A minibinder against Halobacillus flagellar protein FlbD

This site on FlbD, a flagellar protein from Halobacillus, poses a problem of mixed chemistry. Its helices carry hydrophobic side chains among charged ones, and a neighbouring strand adds polar groups of its own. A binder has to cover the greasy surface while leaving those charges and polar groups with either a partner or access to water.

The target sequence is: MITLTKLNGQPFTFNAIYIEQIQSNPDTTVTTTTGRTFLVKESERQVVEKVTRFYKEIGIVRVSDKAGEDK

The starting design, a helical minibinder of 79 residues, is: ESEAEREARAVFADMLRELYRDGMGEAARNALGYTFRFDEASADRMHREARPLLPPSRRAEFDRSMRRFRRLIREEANQ

Computed backbone of the complex, before any changes:
């Protein structure tokens, strides 16, 4: 989960794996795989940074790979 | 973290921004799954799998970014 901020200042949490598109026009719009859109205060770069950090944190347990060894 | 690793992450972040800007979240998620391993094998898989997901007009720039990314990995391995 990552935390983003709506234009009205309300924070919300969101699962980054559902992001399909991020555009800046001029506010940052995040579009989900289901087609929902959110306008956020974070810049396009800030959103990408949060997504990358999220994947780095969960990268030890990768769903798309075969189960890892204990070591 | 080495300077080479930091530069590689910046190149990767720029690539992710481009993928998301074009609405290619599946390609971006695939790329994110591979780059947590900073090695040439992961870079080669990402290059091979993500490239067809890009519009043809964006592939030349992607190829250049991937060459730069692999170069940085090689420099880190030689230290």
């Amino acid at each position: 989960m990552i935390t983003l901020t709506k234009l009205n200042g309300q924070p919300f949490t969101f699962n980054a794996i559902y992001i399909e598109q991020i555009q800046s026009n001029p506010d940052t719009t995040v579009t989900t795989t289901t087609g929902r859109t959110f306008l956020v205060k974070e810049s396009e770069r800030q959103v990408v940074e949060k997504v990358t950090r999220f994947y780095k944190e969960i990268g030890i347990v990768r769903v798309s790979d075969k189960a890892g060894e204990d070591k | 973290e080495s300077e080479a690793e930091r530069e590689a992450r910046a190149v990767f972040a720029d690539m992710l921004r481009e993928l998301y800007r074009d609405g290619m979240g599946e390609a971006a998620r695939n790329a994110l799954g591979y780059t947590f391993r900073f090695d040439e094998a992961s870079a080669d898989r990402m290059h091979r799998e993500a490239r067809p997901l890009l519009p043809p007009s964006r592939r030349a720039e992607f190829d250049r970014s991937m060459r730069r990314f692999r170069r940085l990995i090689r420099e880190e391995a030689n230290q």

Every structure and binding outcome here is computed, not measured. Each mutant is built on the baseline, meaning the best design so far, and is compared with it.

1. The predicted verdict on R17V, in the binder's first helix, is improved binding. The starting design cannot be placed reliably on FlbD, whereas this mutant docks with Val17 against the target's Arg45 and Val48. A small hydrophobic side chain probably suits both the valine and the aliphatic stem of Arg45, where the old arginine would bring two positive charges together. R17V joins the baseline.

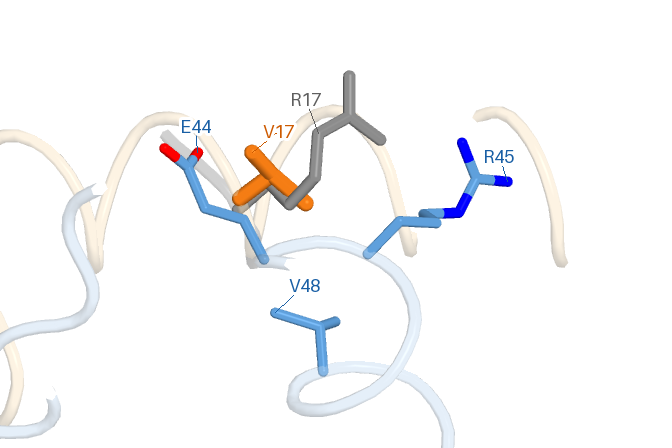
R17V with target Glu44, Arg45 and Val48, showing the old side chain in gray, the new one in orange and target residues in blue. Each close-up shows one of several predicted models, with close polar atoms joined by dashes; the text follows the consensus of the predictions, so the two can differ.

2. Predicted affinity for the Y20F mutant falls steeply. Tyr20, in the binder's first helix, lies against target Ile19, Glu20, Ile22 and Val48, and shares a main-chain hydrogen bond with Ile22. With phenylalanine, no dependable complex emerges. Only the hydroxyl is removed, so it appears to matter, although the contacts do not show why.

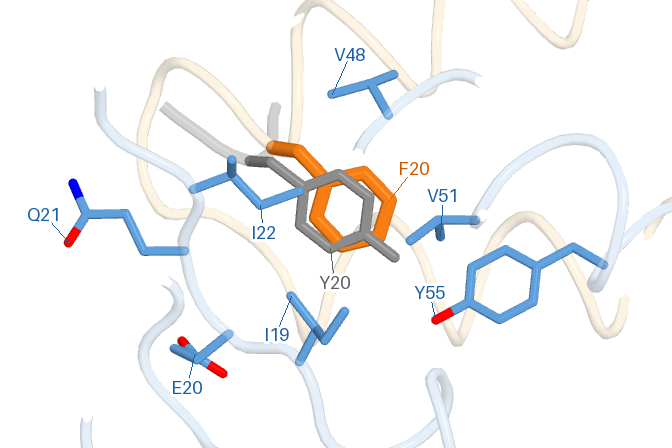
Y20F among target residues including Ile19, Glu20, Ile22 and Val48.

3. Incorporating R9F is expected to reduce affinity greatly. Arg9, early in the binder's first helix, sits near the target's Lys56, so removing its charge might seem helpful. Yet the phenylalanine mutant has no clear placement, a result that the contacts leave unexplained.

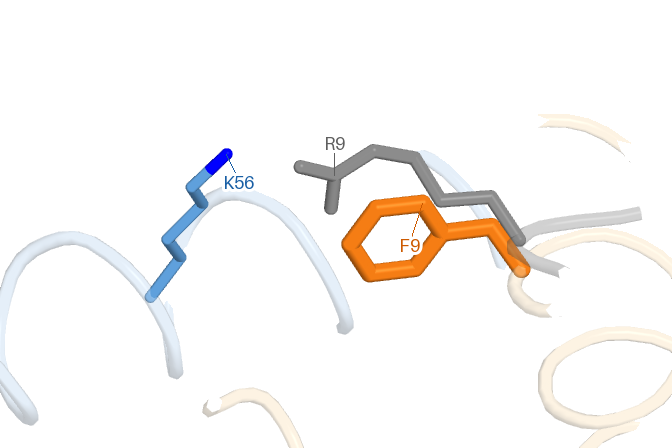
R9F overlaid on the baseline pose, beside target Lys56.

4. For D14T, the computed verdict is much weaker binding. Asp14 reaches from the binder's first helix to form a salt bridge with target Arg45. Neutral threonine cannot supply that pairing, which is probably why the docking becomes uncertain.

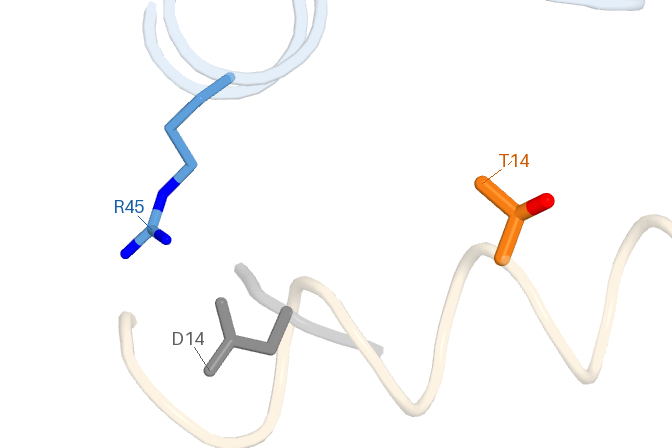
D14T overlaid on the baseline pose, beside target Arg45.

5. Modelled affinity for Y20V drops sharply. The binder gives up the ring that rests on target Ile19, Ile22 and Val48, and no longer finds a definite position. Valine may be too short to span these residues, though size cannot be the whole story, given the result with phenylalanine.

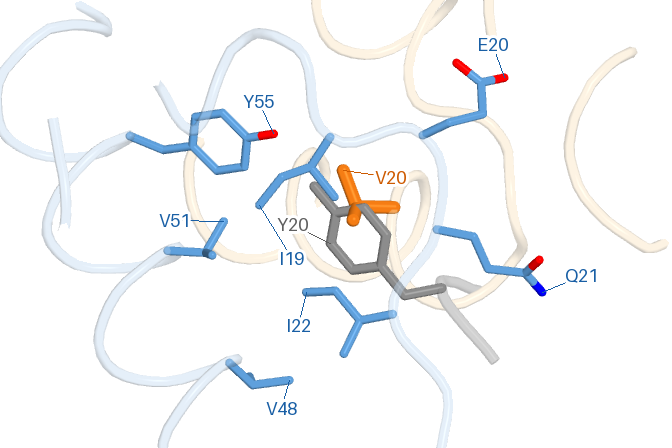
Y20V with nearby target residues including Ile19, Ile22 and Val48.

6. Combining Y20F with F36R is predicted to cut affinity severely. In the baseline, binder Tyr20 sits against the target strand and Phe36, in the loop after the second helix, leans on target Lys56. The mutant has no reliable pose. Arginine could repel that lysine, but Y20F alone is already very damaging, so the effect of F36R cannot be separated.

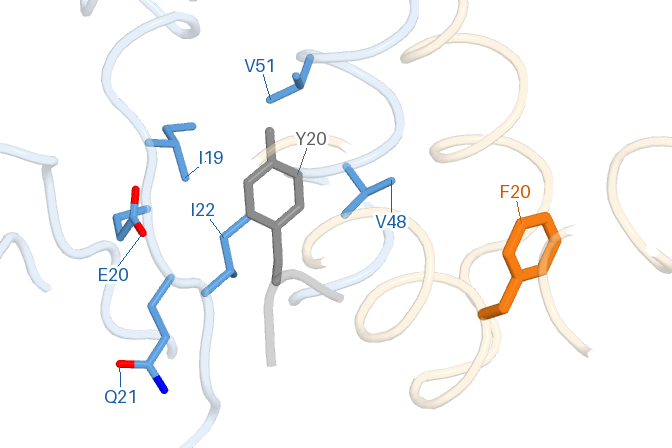
The Y20F substitution overlaid on the baseline pose, near target Ile19, Glu20, Ile22 and Val48.

7. The verdict on Y20M is a large loss of predicted binding. Methionine is flexible and hydrophobic, and might in principle adapt to the target isoleucines that Tyr20 covers, but it yields no convincing complex. Hydrophobicity alone seems insufficient at this position.

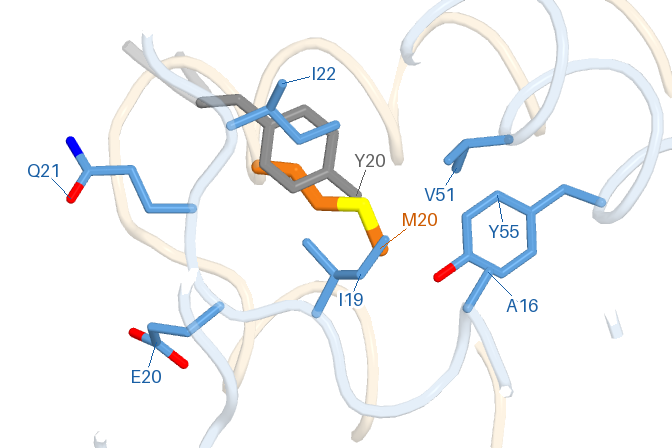
Y20M among target residues including Ile19, Glu20, Ile22 and Tyr55.

8. Predicted affinity for R37Y stays about the same. The binder's loop residue Arg37 only grazes target Val63 and Ala67, while tyrosine settles more fully onto Val63. That extra packing apparently brings little net benefit, and the baseline keeps arginine.

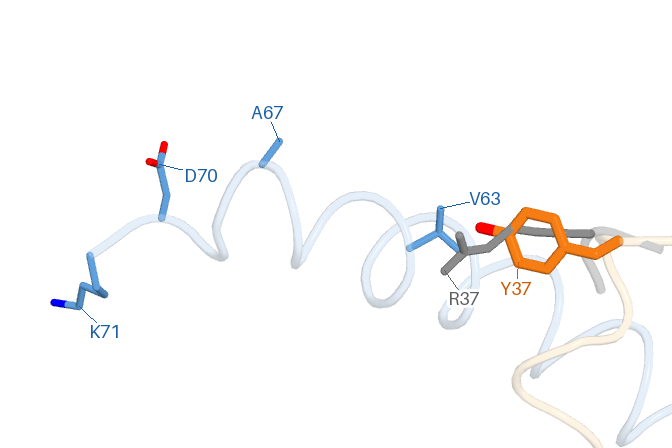
R37Y with target Val63, Ala67, Asp70 and Lys71.

9. Introducing A13Q and G23Y together is expected to lower affinity substantially. Ala13 in the binder's first helix rests against target Arg45, and Gly23 in the following loop brushes target Glu20 and Gln21. With both enlarged, the pose is unresolved. Glutamine may crowd the interface, or the turn may need glycine's flexibility, but neither substitution is tested alone.

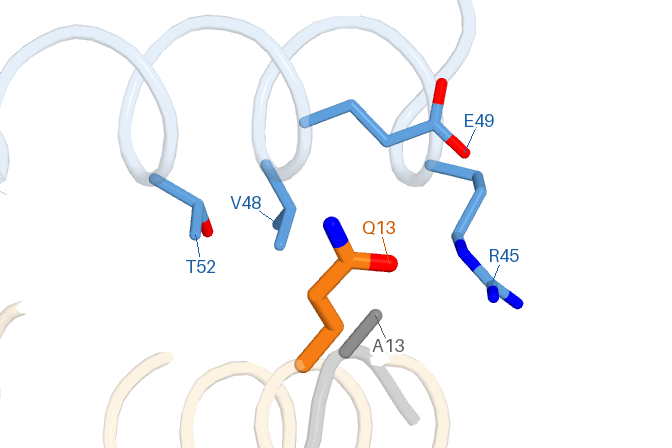
The A13Q substitution overlaid on the baseline pose, with target Arg45, Val48, Glu49 and Thr52.

10. For R21P, the modelled verdict is far poorer binding. Arg21, late in the binder's first helix, forms a salt bridge with target Glu44 and hydrogen bonds through its backbone to target Gln21. Proline removes the charge and constrains the main chain, and either change could explain why the mutant lacks a settled pose.

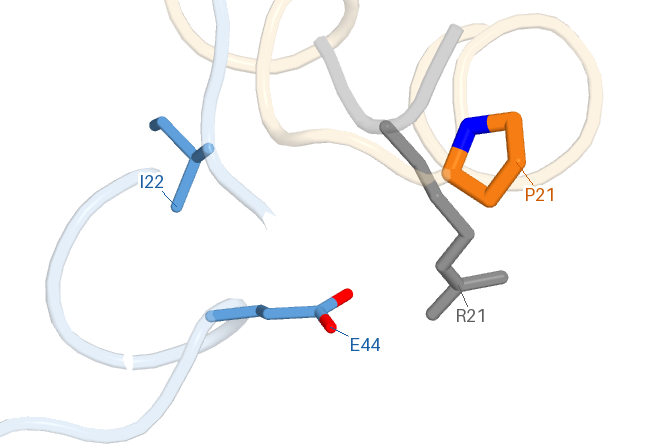
R21P overlaid on the baseline pose, with target Ile22 and Glu44.

11. Computed affinity for G25H goes down markedly. Gly25, at the start of the binder's second helix, makes a main-chain hydrogen bond with the backbone of target Glu20. The histidine mutant cannot be positioned with confidence, plausibly because so close an approach leaves no room for a ring.

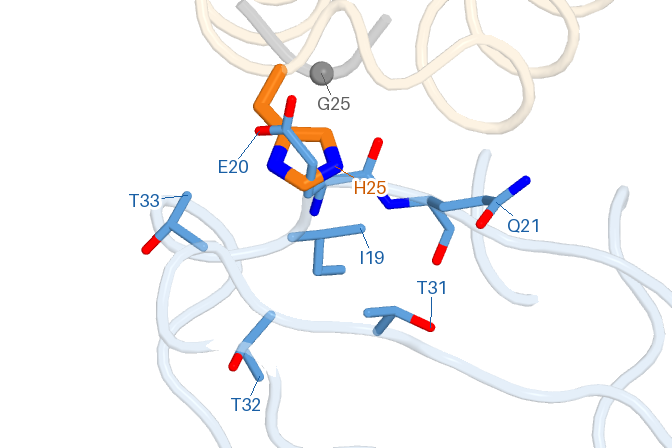
G25H overlaid on the baseline pose, near target Ile19, Glu20, Gln21 and Thr33.

12. Incorporating L32A is predicted to weaken binding considerably. Leu32 extends from the binder's second helix onto target Thr52 and Tyr55, and trimming it leaves the complex ill defined. Alanine's methyl group is presumably too short to cover this stretch of target helix.

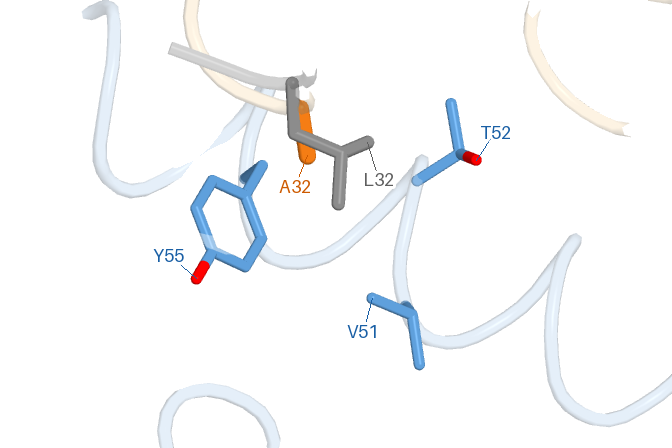
L32A overlaid on the baseline pose, with target Val51, Thr52 and Tyr55.

13. The predicted verdict on G33I with E76A is stronger binding. In the binder's second helix, Ile33 only skims target Tyr55, as glycine does, and position 76 in the fourth helix makes no persistent target contact in either form. Binder Leu32, however, gains packing against target Val51. Replacing glycine may steady the helix and help seat its neighbour, but the gain cannot be assigned to one substitution. Both enter the baseline.

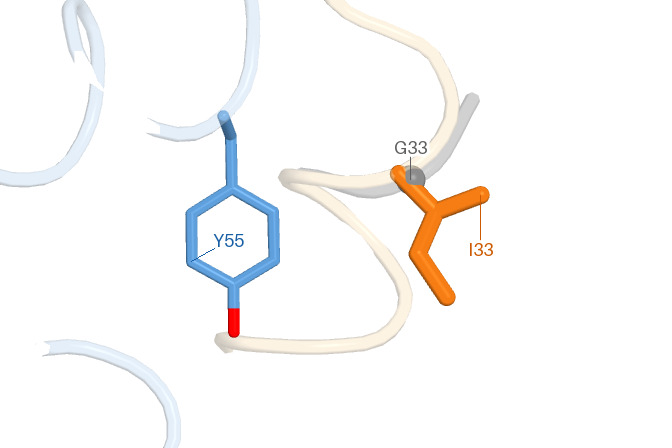
The G33I substitution beside target Tyr55.

14. Predicted affinity for the mutant carrying Y20I and R21E falls a long way. In the new baseline, binder Tyr20 covers target Ile19, Ile22 and Val48, while Arg21 both lies against target Glu44 and pairs with its charge. The mutant has no trustworthy pose. Losing the ring and setting one carboxylate opposite another are both likely penalties, though their shares are unknown.

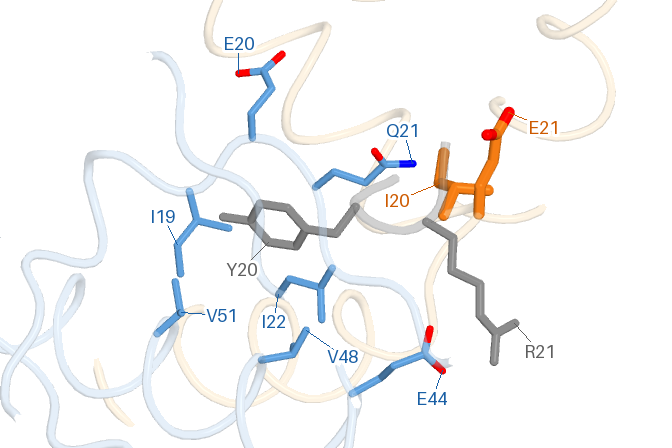
Y20I and R21E overlaid on the baseline pose, near target Ile19, Ile22, Glu44 and Val48.

15. Adding E26K is expected to reduce affinity drastically. Glu26, in the binder's second helix, makes only glancing contact with target Glu20, and on charge alone lysine looks the better partner. Nevertheless the docking becomes unreliable, and that slight contact offers no explanation.

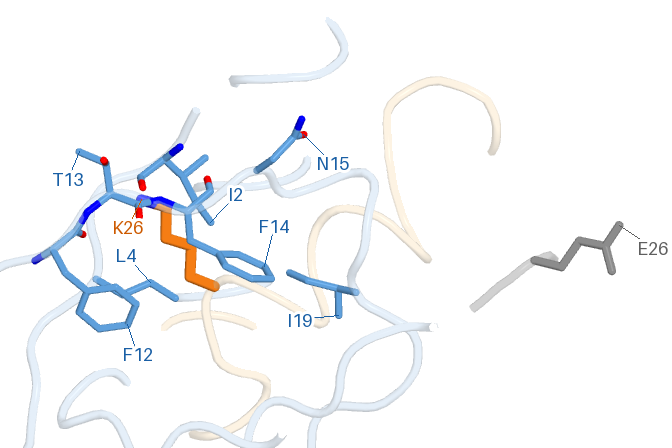
E26K overlaid on the baseline pose, near target residues including Phe12, Phe14, Asn15 and Ile19.

16. On R21V, the computed verdict is greatly reduced binding. Valine keeps an ordinary backbone but cannot reproduce the binder arginine's salt bridge to target Glu44, and again no firm pose results. All three replacements tried here remove the long, positive side chain, which suggests that its reach and charge matter.

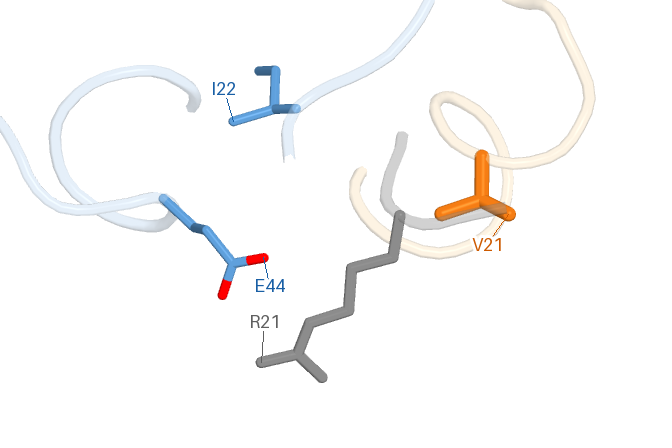
R21V overlaid on the baseline pose, with target Ile22 and Glu44.

17. Modelled affinity for L16Y is much lower. Leu16, in the binder's first helix, nestles against target Val48, whereas the tyrosine mutant has no well-defined placement. A longer, rigid ring with a polar tip probably fits badly in a space suited to leucine.

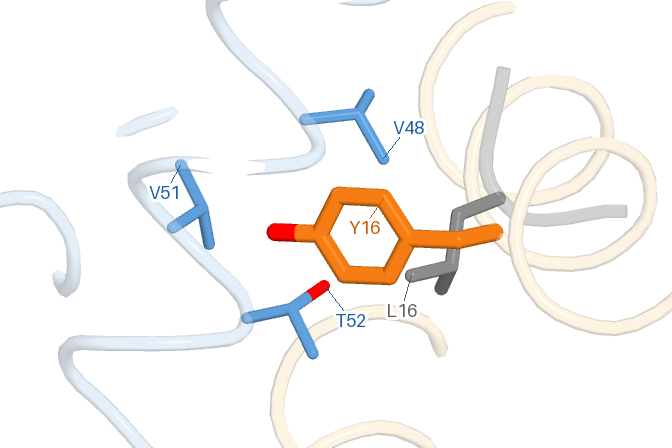
L16Y overlaid on the baseline pose, with target Val48, Val51 and Thr52.

18. Incorporating A31L is predicted to boost affinity greatly. Neither alanine nor leucine at this position in the binder's second helix makes lasting contact with FlbD. The new packing appears elsewhere, with binder Tyr20 regaining target Glu20 and binder Ile33 now resting on target Tyr55. The effect is presumably indirect, perhaps because leucine fills space within the binder and adjusts how its helices meet the target. A31L is kept.

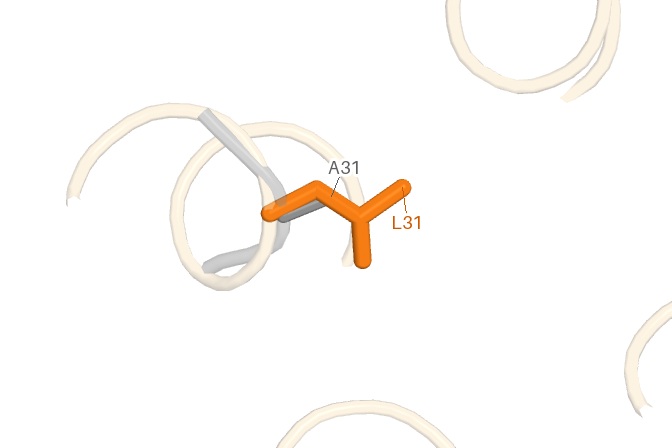
A31L, with no target residue close enough to be drawn.

The best design overall carries R17V, A31L, G33I and E76A, and its predicted binding is far better than that of the start. Its sequence is: ESEAEREARAVFADMLVELYRDGMGEAARNLLIYTFRFDEASADRMHREARPLLPPSRRAEFDRSMRRFRRLIREAANQ

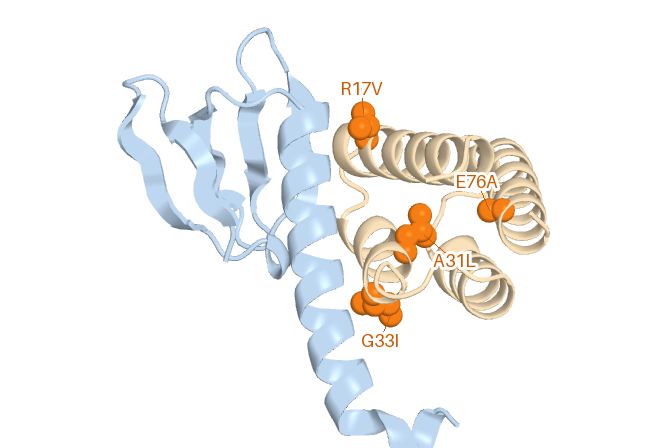
The whole final complex, with the target in pale blue, the binder in pale orange and side chains that differ from the start as orange spheres.

The final interface is modelled with confidence. Along the binder's first helix, the predictions favor compact aliphatic side chains flanked by complementary charges. Leu16 and Val17 cover target Val48, while Asp14 and Arg21 pair with target Arg45 and Glu44, respectively. Position 20 favors tyrosine over every alternative tried, even phenylalanine. The backbones of binder Tyr20, Arg21 and Gly25 hydrogen bond to the target strand from Glu20 to Ile22, and glycine at position 25 probably allows that close approach.

In the second helix, the predictions favor substantial aliphatic side chains, with Leu32 on target Val51, Thr52 and Tyr55, Ile33 on Tyr55, and Leu31 apparently helping from outside the interface. Binder Arg29 pairs with target Glu20 and hydrogen bonds to the backbone of Ile17 and Ile19, and the loop residue Thr35 engages target Thr52 and Lys56, though neither binder position is varied. Further along the loop, Phe36 covers target Gly59 and Val63, and Arg37 pairs with target Asp70, although tyrosine does about as well at position 37 in an earlier baseline.

The predictions disfavor arginine at binder position 17, loss of the charges at 14 and 21, bulky rings at 16 and 25, and trimming Leu32 to alanine. They also argue against assuming that neighbouring like charges always need repair, since both R9F and E26K sharply reduce predicted binding.